# Editing a minibinder against a DUF493 domain-containing protein

The target is a DUF493 domain-containing protein from an unclassified member of the Verrucomicrobiota, and the sequence used may be just one domain of it.

Target sequence: MSADHHKPLVTYPCRWDYKIIGVDAGRIRVVIAAAVAEAEHTVADSNRSPAGKYCSVALTVAVRDEEHRNRIFMALRGHKDVIMVL

Starting binder, 63 residues: MEKEIIAYIKKLVKKEGIPKYNEDQLIDGILEFMKRNGLENISYKKIKKIVEFLVKEFKKLIQ

The predicted pose of the binder on its target:
């Protein structure tokens, strides 16, 4: 019997991708700046939903370890201008 | 309505080739998104378009 429940090991440091969903890309970029602090990152152009109400902003961060990655996720998700982090 | 939205998410996950192990996370996240934004009373047609947007953005993320 094969026990195939092992997840691939993530090797740190690494670049981690987030998608941040909200209604205002400018405000999302402000939230991103605060959440990543001095970590090296890139922010890509936003996409808008069909009716134009929602947007997504792509963020890639050089994360040091899993704790750093999770801290950034929680900082993004907990902000009022961020509705969802993928 | 929730049952129909879940079924639609599953259809899109299969159509887009999103891994099965991501399906529950995506369902839970989208349902939470709808609750936080008061979208439970919006027309099903509009909700389907928002769901399509979110699923496609997720697919782009995992590629």
């Amino acid at each position: 019997m094969s026990a195939d429940h092992h997840k691939p090991l993530v090797t740190y440091p690494c670049r981690w991708d987030y998608k941040i969903i909200g209604v205002d890309a400018g405000r999302i970029r402000v939230v991103i700046a605060a959440a990543v602090a001095e970590a090296e990152h890139t922010v890509a152009d936003s996409n808008r939903s069909p009716a134009g109400k929602y947007c997504s902003v792509a963020l890639t961060v050089a994360v040091r370890d899993e704790e750093h990655r999770n801290r950034i996720f929680m900082a993004l998700r907990g902000h009022k201008d961020v509705i969802m982090v993928l | 309505m929730e049952k129909e939205i879940i079924a639609y998410i599953k259809k899109l996950v299969k159509k887009e080739g999103i891994p099965k192990y991501n399906e529950d996370q995506l369902i839970d996240g989208i349902l939470e998104f709808m609750k936080r934004n008061g979208l439970e009373n919006i027309s099903y047609k509009k909700i389907k378009k928002i769901v399509e947007f979110l699923v496609k953005e997720f697919k782009k993320l995992i590629q």

The site on the target is mostly strand surface, bordered by loops and a helix. It includes the hydrophobic residues Ile21, Ile83, Met84 and Leu86, the aromatic Tyr54, and the polar or charged Lys19, Ser46, Asn47 and Ser56.

All structures here are computed models of the complex, and all outcomes are predictions rather than measurements. Each mutant carries two binder edits and is compared with the parent sequence, the best design up to that point.

## 1. Mutant p.Leu39Phe, p.Leu61Asn

The p.Leu39Phe, p.Leu61Asn variant gives a loss in predicted affinity. Binder Leu61, on helix 3, rests against target Asp17, Tyr18, Lys19 and Leu86, while binder Leu39, in a loop, only grazes target Tyr54. A polar asparagine plausibly covers the Leu61 patch less well, but the mutant has no reliable pose to confirm this. The parent sequence stays.

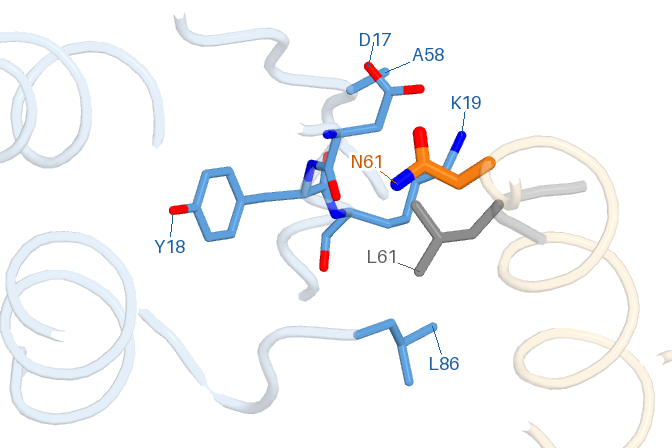
The p.Leu61Asn edit near target Asp17, Tyr18, Lys19 and Leu86, with the old side chain gray, the new one orange and target residues blue. Throughout, dashed lines are the polar contacts of just the one model drawn; the text follows the consensus of the predictions, so the two can differ.

## 2. Mutant p.Ile30Leu, p.Phe33Leu

Introducing p.Ile30Leu and p.Phe33Leu sharply decreases the binder's predicted affinity. On binder helix 2, Phe33 sits against target Tyr54, Ile83 and Met84, whereas Ile30 hardly reaches Met84. The mutant cannot be placed with confidence. Both edits preserve hydrophobicity, so shape is the likelier issue: leucine may not fill the space that the ring occupies.

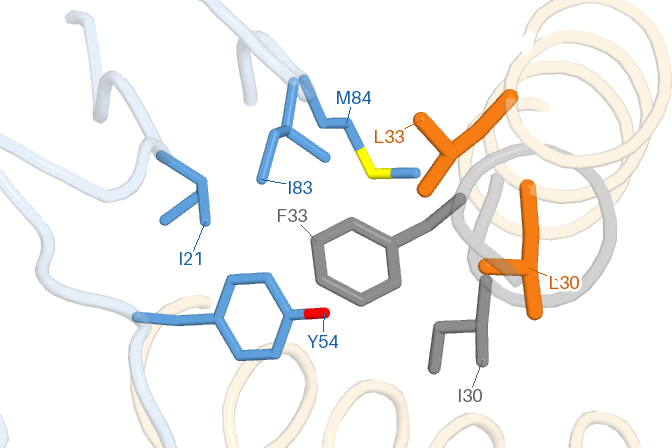
The p.Phe33Leu and p.Ile30Leu edits beside target Ile21, Tyr54, Ile83 and Met84.

## 3. Mutant p.Arg36Met, p.Leu54Glu

Per the model, p.Arg36Met with p.Leu54Glu severely impairs recognition of the target. Binder Arg36 hydrogen-bonds to the backbone of target Ile83, and binder Leu54 lies on target Ile21 and Met84. Methionine cannot replace that hydrogen bond, and glutamate would bring a charge onto a nonpolar surface. Either could be costly, and no dependable complex emerges.

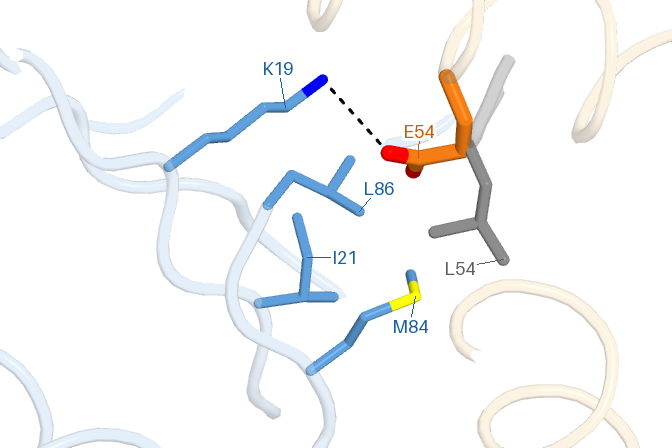
The p.Leu54Glu edit with target Lys19, Ile21, Met84 and Leu86.

## 4. Mutant p.Ile30Met, p.Asn37Phe

If you make p.Ile30Met and p.Asn37Phe in this binder, predicted binding goes down. In the parent sequence, Asn37 leans on target Ile83 and Ile30 just brushes target Met84. A phenyl ring may be too bulky beside Ile83, though the mutant's placement is uncertain and the methionine may also contribute.

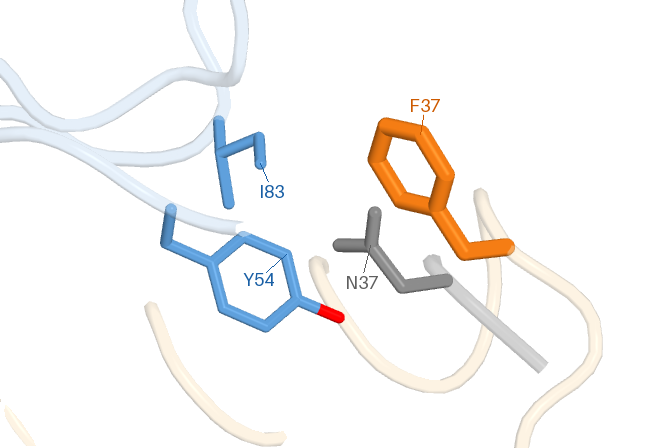
The p.Asn37Phe edit next to target Tyr54 and Ile83.

## 5. Mutant p.Phe53Tyr, p.Leu61Ile

The p.Phe53Tyr, p.Leu61Ile variant gives a large loss in predicted affinity. Binder Phe53, on helix 3, lies along target Asn47, Arg48, Ser49 and Pro50 and touches Cys55. Tyrosine adds a hydroxyl that may not fit there, while isoleucine's branch near the backbone could disturb how binder position 61 meets target Tyr18 and Leu86. With no trustworthy pose, both explanations remain inferences.

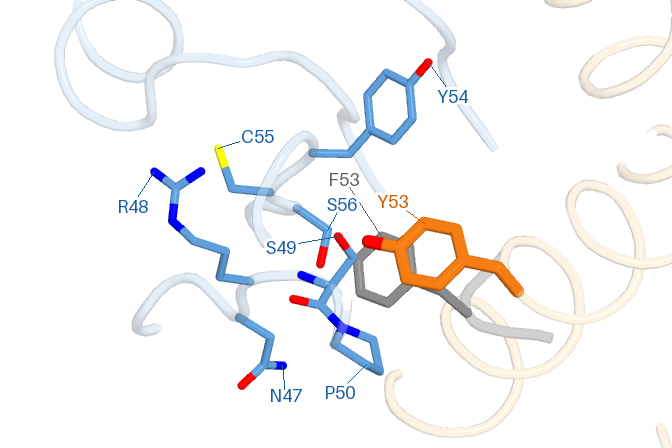
The p.Phe53Tyr edit along target Asn47, Arg48, Ser49, Pro50 and Cys55.

## 6. Mutant p.Ile30Thr, p.Phe53His

Introducing p.Ile30Thr and p.Phe53His decreases the binder's computed affinity, and the new contacts are unresolved. Histidine offers the target's Asn47 to Pro50 stretch a smaller, more polar ring than phenylalanine. Binder Ile30 has only a glancing contact with target Met84, so any cost of threonine might instead come through the binder's own fold.

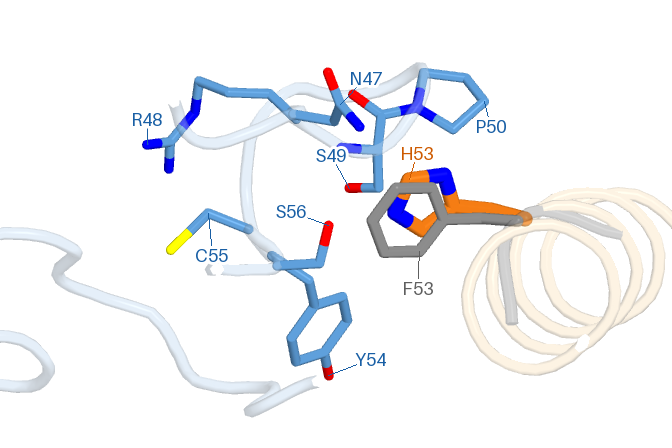
The p.Phe53His edit, laid onto the parent pose, near target Asn47, Arg48, Ser49 and Pro50.

## 7. Mutant p.Lys49Glu, p.Glu57Arg

Per the model, p.Lys49Glu with p.Glu57Arg greatly impairs recognition of the target. Binder Glu57, on helix 3, forms a salt bridge with target Lys19 and hydrogen bonds with Asn47 and Ser56. Binder Lys49 merely skims target Pro50. The mutant finds no convincing pose, plausibly because arginine sets a positive charge against target Lys19.

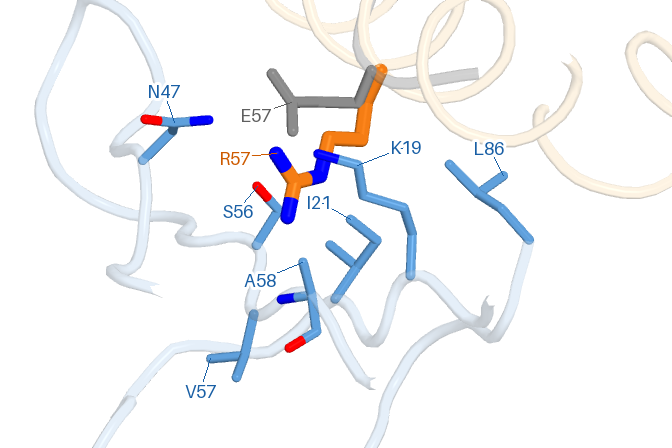
The p.Glu57Arg edit, laid onto the parent pose, with target Lys19, Asn47 and Ser56.

## 8. Mutant p.Asn37Thr, p.Phe53Gln

If you make p.Asn37Thr and p.Phe53Gln, modelled binding goes down. Glutamine lacks the flat face that binder Phe53 presents to target Asn47 through Pro50. Threonine puts a branched side chain, less favorable in helices, where binder Asn37 meets target Ile83. Either may matter, and the modelled complex is too uncertain to show new contacts.

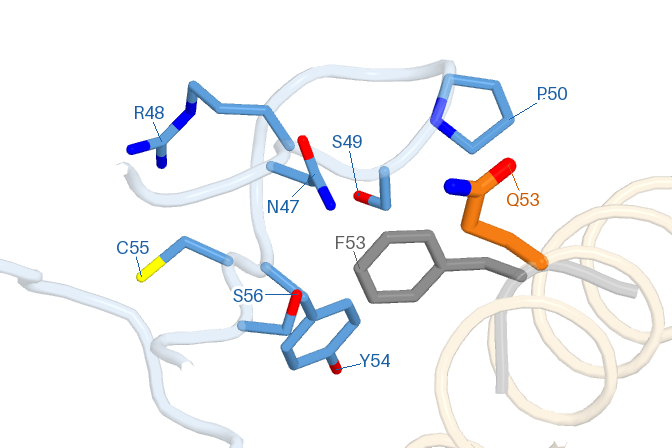
The p.Phe53Gln edit, overlaid on the parent pose, beside target Asn47, Arg48, Ser49 and Pro50.

## 9. Mutant p.Phe33Tyr, p.Glu57Lys

The p.Phe33Tyr, p.Glu57Lys variant shows a steep loss in predicted affinity and cannot be positioned reliably. Again a positive residue replaces the binder glutamate that pairs with target Lys19, which is consistent with charge repulsion. The added hydroxyl at binder position 33 may also sit poorly among target Tyr54, Ile83 and Met84.

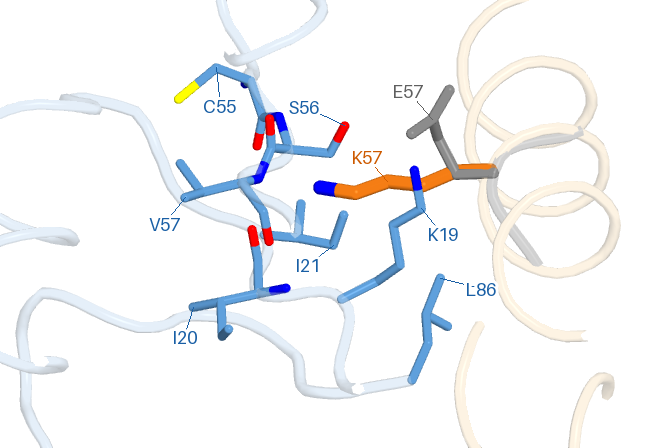
The p.Glu57Lys edit, overlaid on the parent pose, near target Lys19, Ile21 and Ser56.

## 10. Mutant p.Glu32Gln, p.Leu39Val

Introducing p.Glu32Gln and p.Leu39Val decreases the binder's expected affinity. Binder Glu32, on helix 2, makes a salt bridge with target Arg77 that neutral glutamine cannot keep. Valine shortens the binder loop residue that lightly touches target Tyr54. The lost charge is a reasonable suspect, but the mutant's contacts are unknown. The starting design is still the parent sequence.

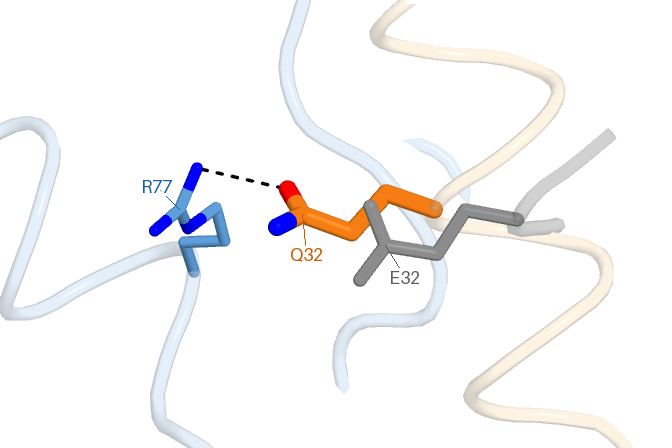
The p.Glu32Gln edit with target Arg77.

## 11. Mutant p.Asn37Ala, p.Ile50Val

Per the model, p.Asn37Ala with p.Ile50Val greatly enhances recognition of the target. Where binder Asn37 meets only target Ile83, Ala37 meets both Ile83 and Tyr54. Binder Val50, on helix 3, keeps the isoleucine's contact with target Tyr54. Elsewhere, binder Arg36 trades its hydrogen bond to the backbone of target Ile83 for bonds to the backbones of Arg77 and Val82, and binder Glu32 loses its salt bridge to target Arg77.

Smaller side chains may let the helices settle more snugly, and alanine favors a helix, but the credit cannot be divided. Both edits enter the parent sequence.

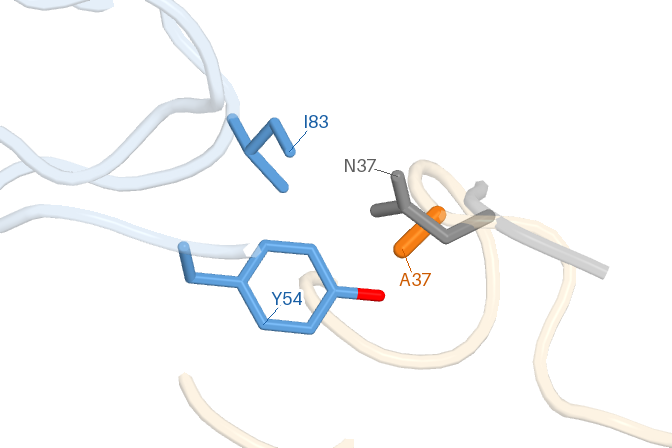
The p.Asn37Ala edit next to target Tyr54 and Ile83.

## 12. Mutant p.Gln25Tyr, p.Arg36Lys

If you make p.Gln25Tyr and p.Arg36Lys, predicted binding goes up. Binder Gln25, on helix 2, has no consistent partner, whereas Tyr25 lightly touches target Ser2, Ala3, Val85 and Leu86. Binder Lys36 does what arginine does, donating hydrogen bonds to the backbones of target Arg77 and Val82 while resting on Ile83. The ring's added reach may explain the gain, although lysine could contribute. Both edits are carried forward.

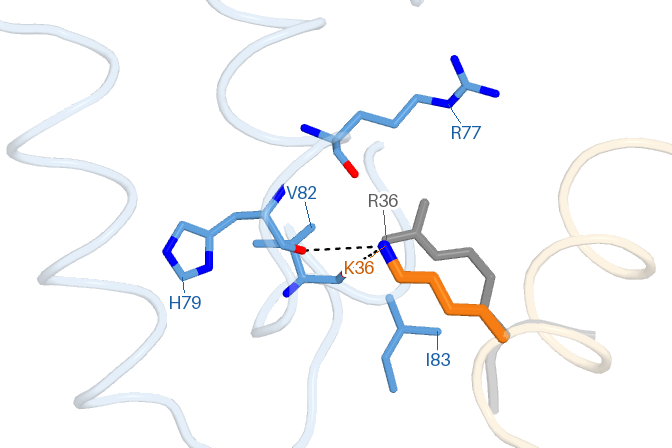
The p.Arg36Lys edit with target Arg77, His79, Val82 and Ile83.

## 13. Mutant p.Lys36Glu, p.Phe58Ile

The p.Lys36Glu, p.Phe58Ile variant gives a large loss in predicted affinity, with no credible pose. Unlike binder Lys36, glutamate cannot donate hydrogen bonds to the backbone carbonyls of target Arg77 and Val82, and it may repel them. Isoleucine also replaces the helix 3 ring that covers target Leu86, so the cause may be shared.

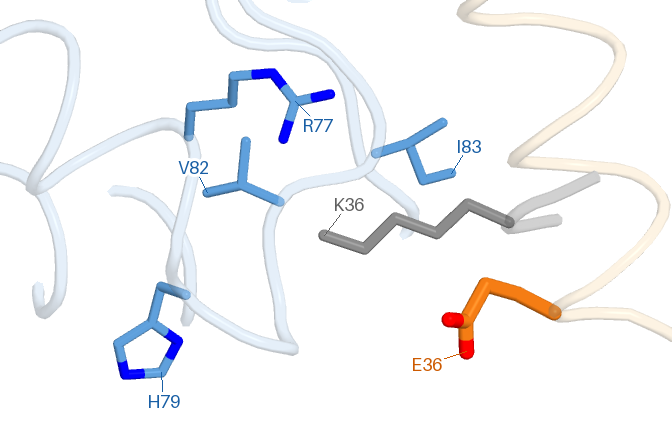
The p.Lys36Glu edit near target Arg77, His79, Val82 and Ile83.

## 14. Mutant p.Leu54Ile, p.Phe58Ala

Introducing p.Leu54Ile and p.Phe58Ala leaves predicted affinity about unchanged. Binder Ile54 still lies on target Ile21 and Met84, and binder Ala58 still reaches target Leu86. New contacts appear at the target's N-terminus: binder Tyr21 meets target Asp4, and binder Asn22 and Tyr25 meet target Met1. The ring at position 58 may be dispensable, or these contacts may offset its removal. Neither edit is kept.

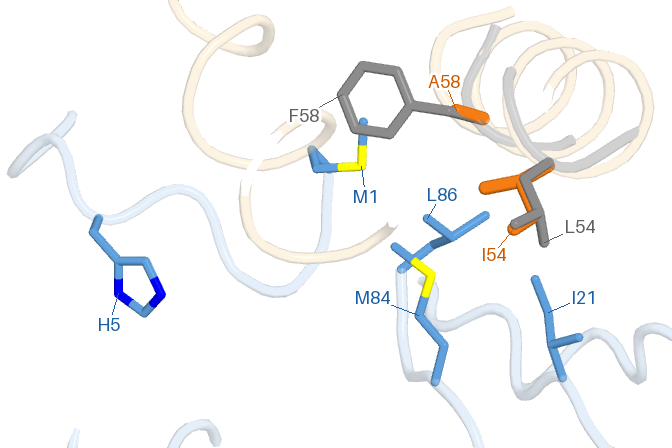
The p.Leu54Ile and p.Phe58Ala edits with target Met1, His5, Ile21, Met84 and Leu86.

## 15. Mutant p.Lys56Asn, p.Lys60Glu

Per the model, p.Lys56Asn with p.Lys60Glu enhances recognition of the target. Binder Lys60, on helix 3, only grazes target Lys19 and Asn47, but Glu60 forms a salt bridge with the first and a hydrogen bond with the second. Binder position 56 goes from no stable contact to a light touch on target Asn47.

Binder Glu57 also gains a hydrogen bond to target Ser46. In exchange, binder Lys36 loses its bond to the target Arg77 backbone, and binder Phe53 and Leu61 lose their packing against target Pro50 and Lys19, respectively. Better charge matching around target Lys19 is a likely reason for the gain, and both edits could help by removing positive charge. Both join the parent sequence.

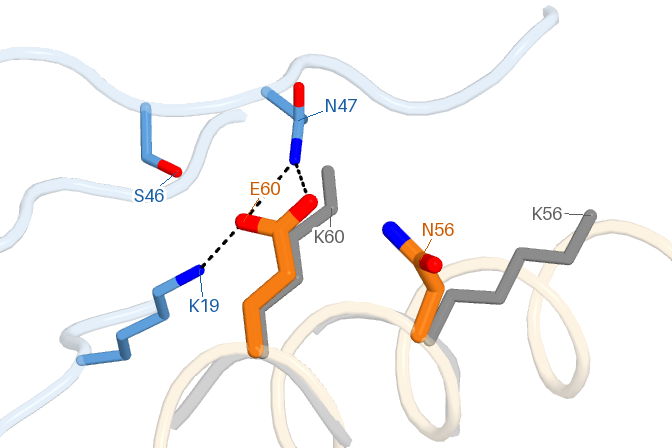
The p.Lys60Glu and p.Lys56Asn edits beside target Lys19, Ser46 and Asn47.

## 16. Mutant p.Tyr25Trp, p.Phe53Gln

If you make p.Tyr25Trp and p.Phe53Gln, predicted binding goes down sharply and the pose becomes uncertain. In the parent sequence, Tyr25 now rests on target Ala3 and Asp4, and binder Phe53 on target Asn47, Arg48 and Ser49. Losing that phenyl ring again accompanies a setback, which suggests its packing matters, though tryptophan may also be too large at position 25.

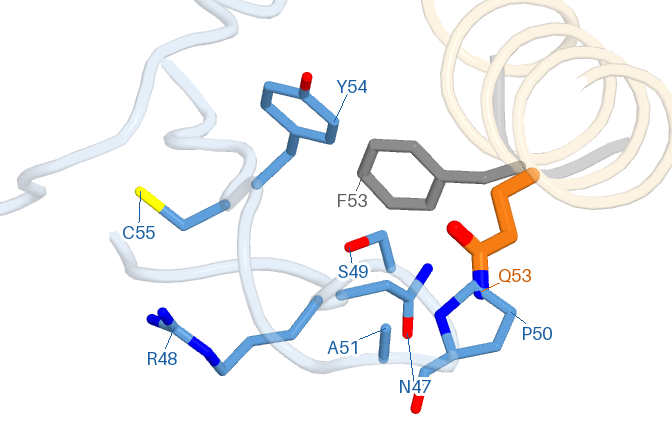
The p.Phe53Gln edit, laid onto the parent pose, along target Asn47, Arg48, Ser49 and Pro50.

## 17. Mutant p.Tyr44Leu, p.Glu52Asp

The p.Tyr44Leu, p.Glu52Asp variant is roughly at parity in predicted affinity. Both positions lie on binder helix 3, and neither holds a lasting contact with the target before or after, which probably explains the indifference. The parent sequence stays.

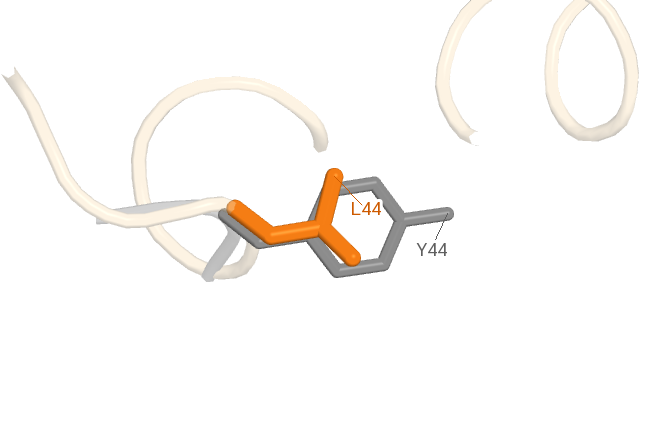
The p.Tyr44Leu edit, with no target residue close enough to be drawn.

## 18. Mutant p.Phe58Ile, p.Glu60Arg

Introducing p.Phe58Ile and p.Glu60Arg greatly decreases predicted affinity. Binder Arg60 only brushes target Lys19 and Asn47, giving up the glutamate's salt bridge and hydrogen bond. Binder Ile58 keeps target Leu86 but loses His6, and binder Tyr25 comes away from target Ala3. Charge reversal is a plausible cause, yet both mutants carrying Ile58 fare very poorly, so that edit may have its own cost. Neither edit is kept.

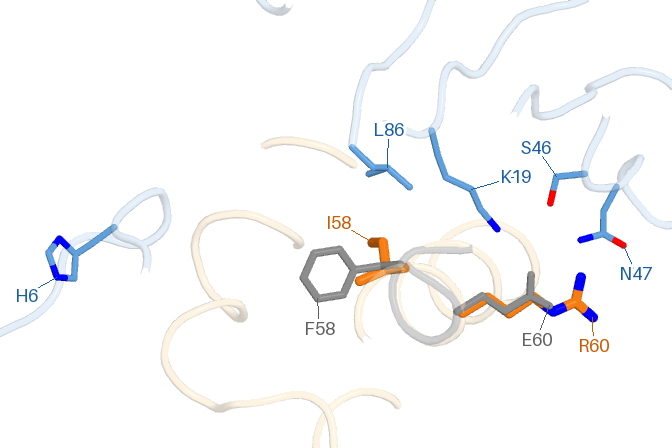
The p.Glu60Arg and p.Phe58Ile edits with target His6, Lys19, Ser46, Asn47 and Leu86.

## The final design

The best design is mutant 15, whose predicted binding is far better than that of the starting binder and whose interface is modelled with confidence. It carries p.Gln25Tyr, p.Arg36Lys, p.Asn37Ala, p.Ile50Val, p.Lys56Asn and p.Lys60Glu.

Final sequence: MEKEIIAYIKKLVKKEGIPKYNEDYLIDGILEFMKKAGLENISYKKIKKVVEFLVNEFKELIQ

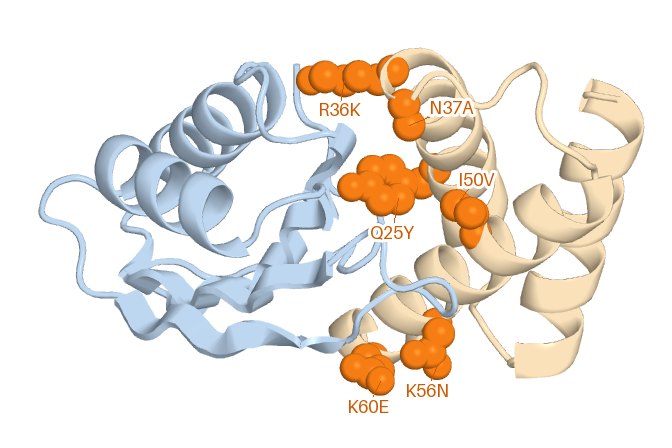
The whole final complex, with the target pale blue, the binder pale orange and the side chains that differ from the start as orange spheres.

## What this target wants from a binder

Because every edit comes paired, preferences at single positions are inferred. The predictions favor a closely fitted hydrophobic center, with binder Phe33 on target Ile21, Tyr54, Ile83 and Met84, and binder Phe53 along target Asn47 to Ser49. Leucine or isoleucine suits binder position 54, and leucine suits position 61, near target Tyr18 and Leu86. Beside target Tyr54, the smaller binder pair Ala37 and Val50 is preferred.

Around that center, the predictions favor glutamates at binder positions 57 and 60, facing target Lys19 and Asn47, and a positive hydrogen-bond donor at position 36. In the final model, binder Lys36 reaches the backbones of target His79 and Val82. Binder Tyr21, Asn22, Tyr25, Phe58 and Ile62 extend the interface onto the target's N-terminal segment, Ala3 to His6.

The predictions disfavor mutants with positive charge at binder position 57 or 60, negative charge at 36 or 54, a bulky ring at 37, or isoleucine at 58. They also disfavor every tested mutant that replaces binder Phe33, Phe53 or Leu61, even with a close chemical relative.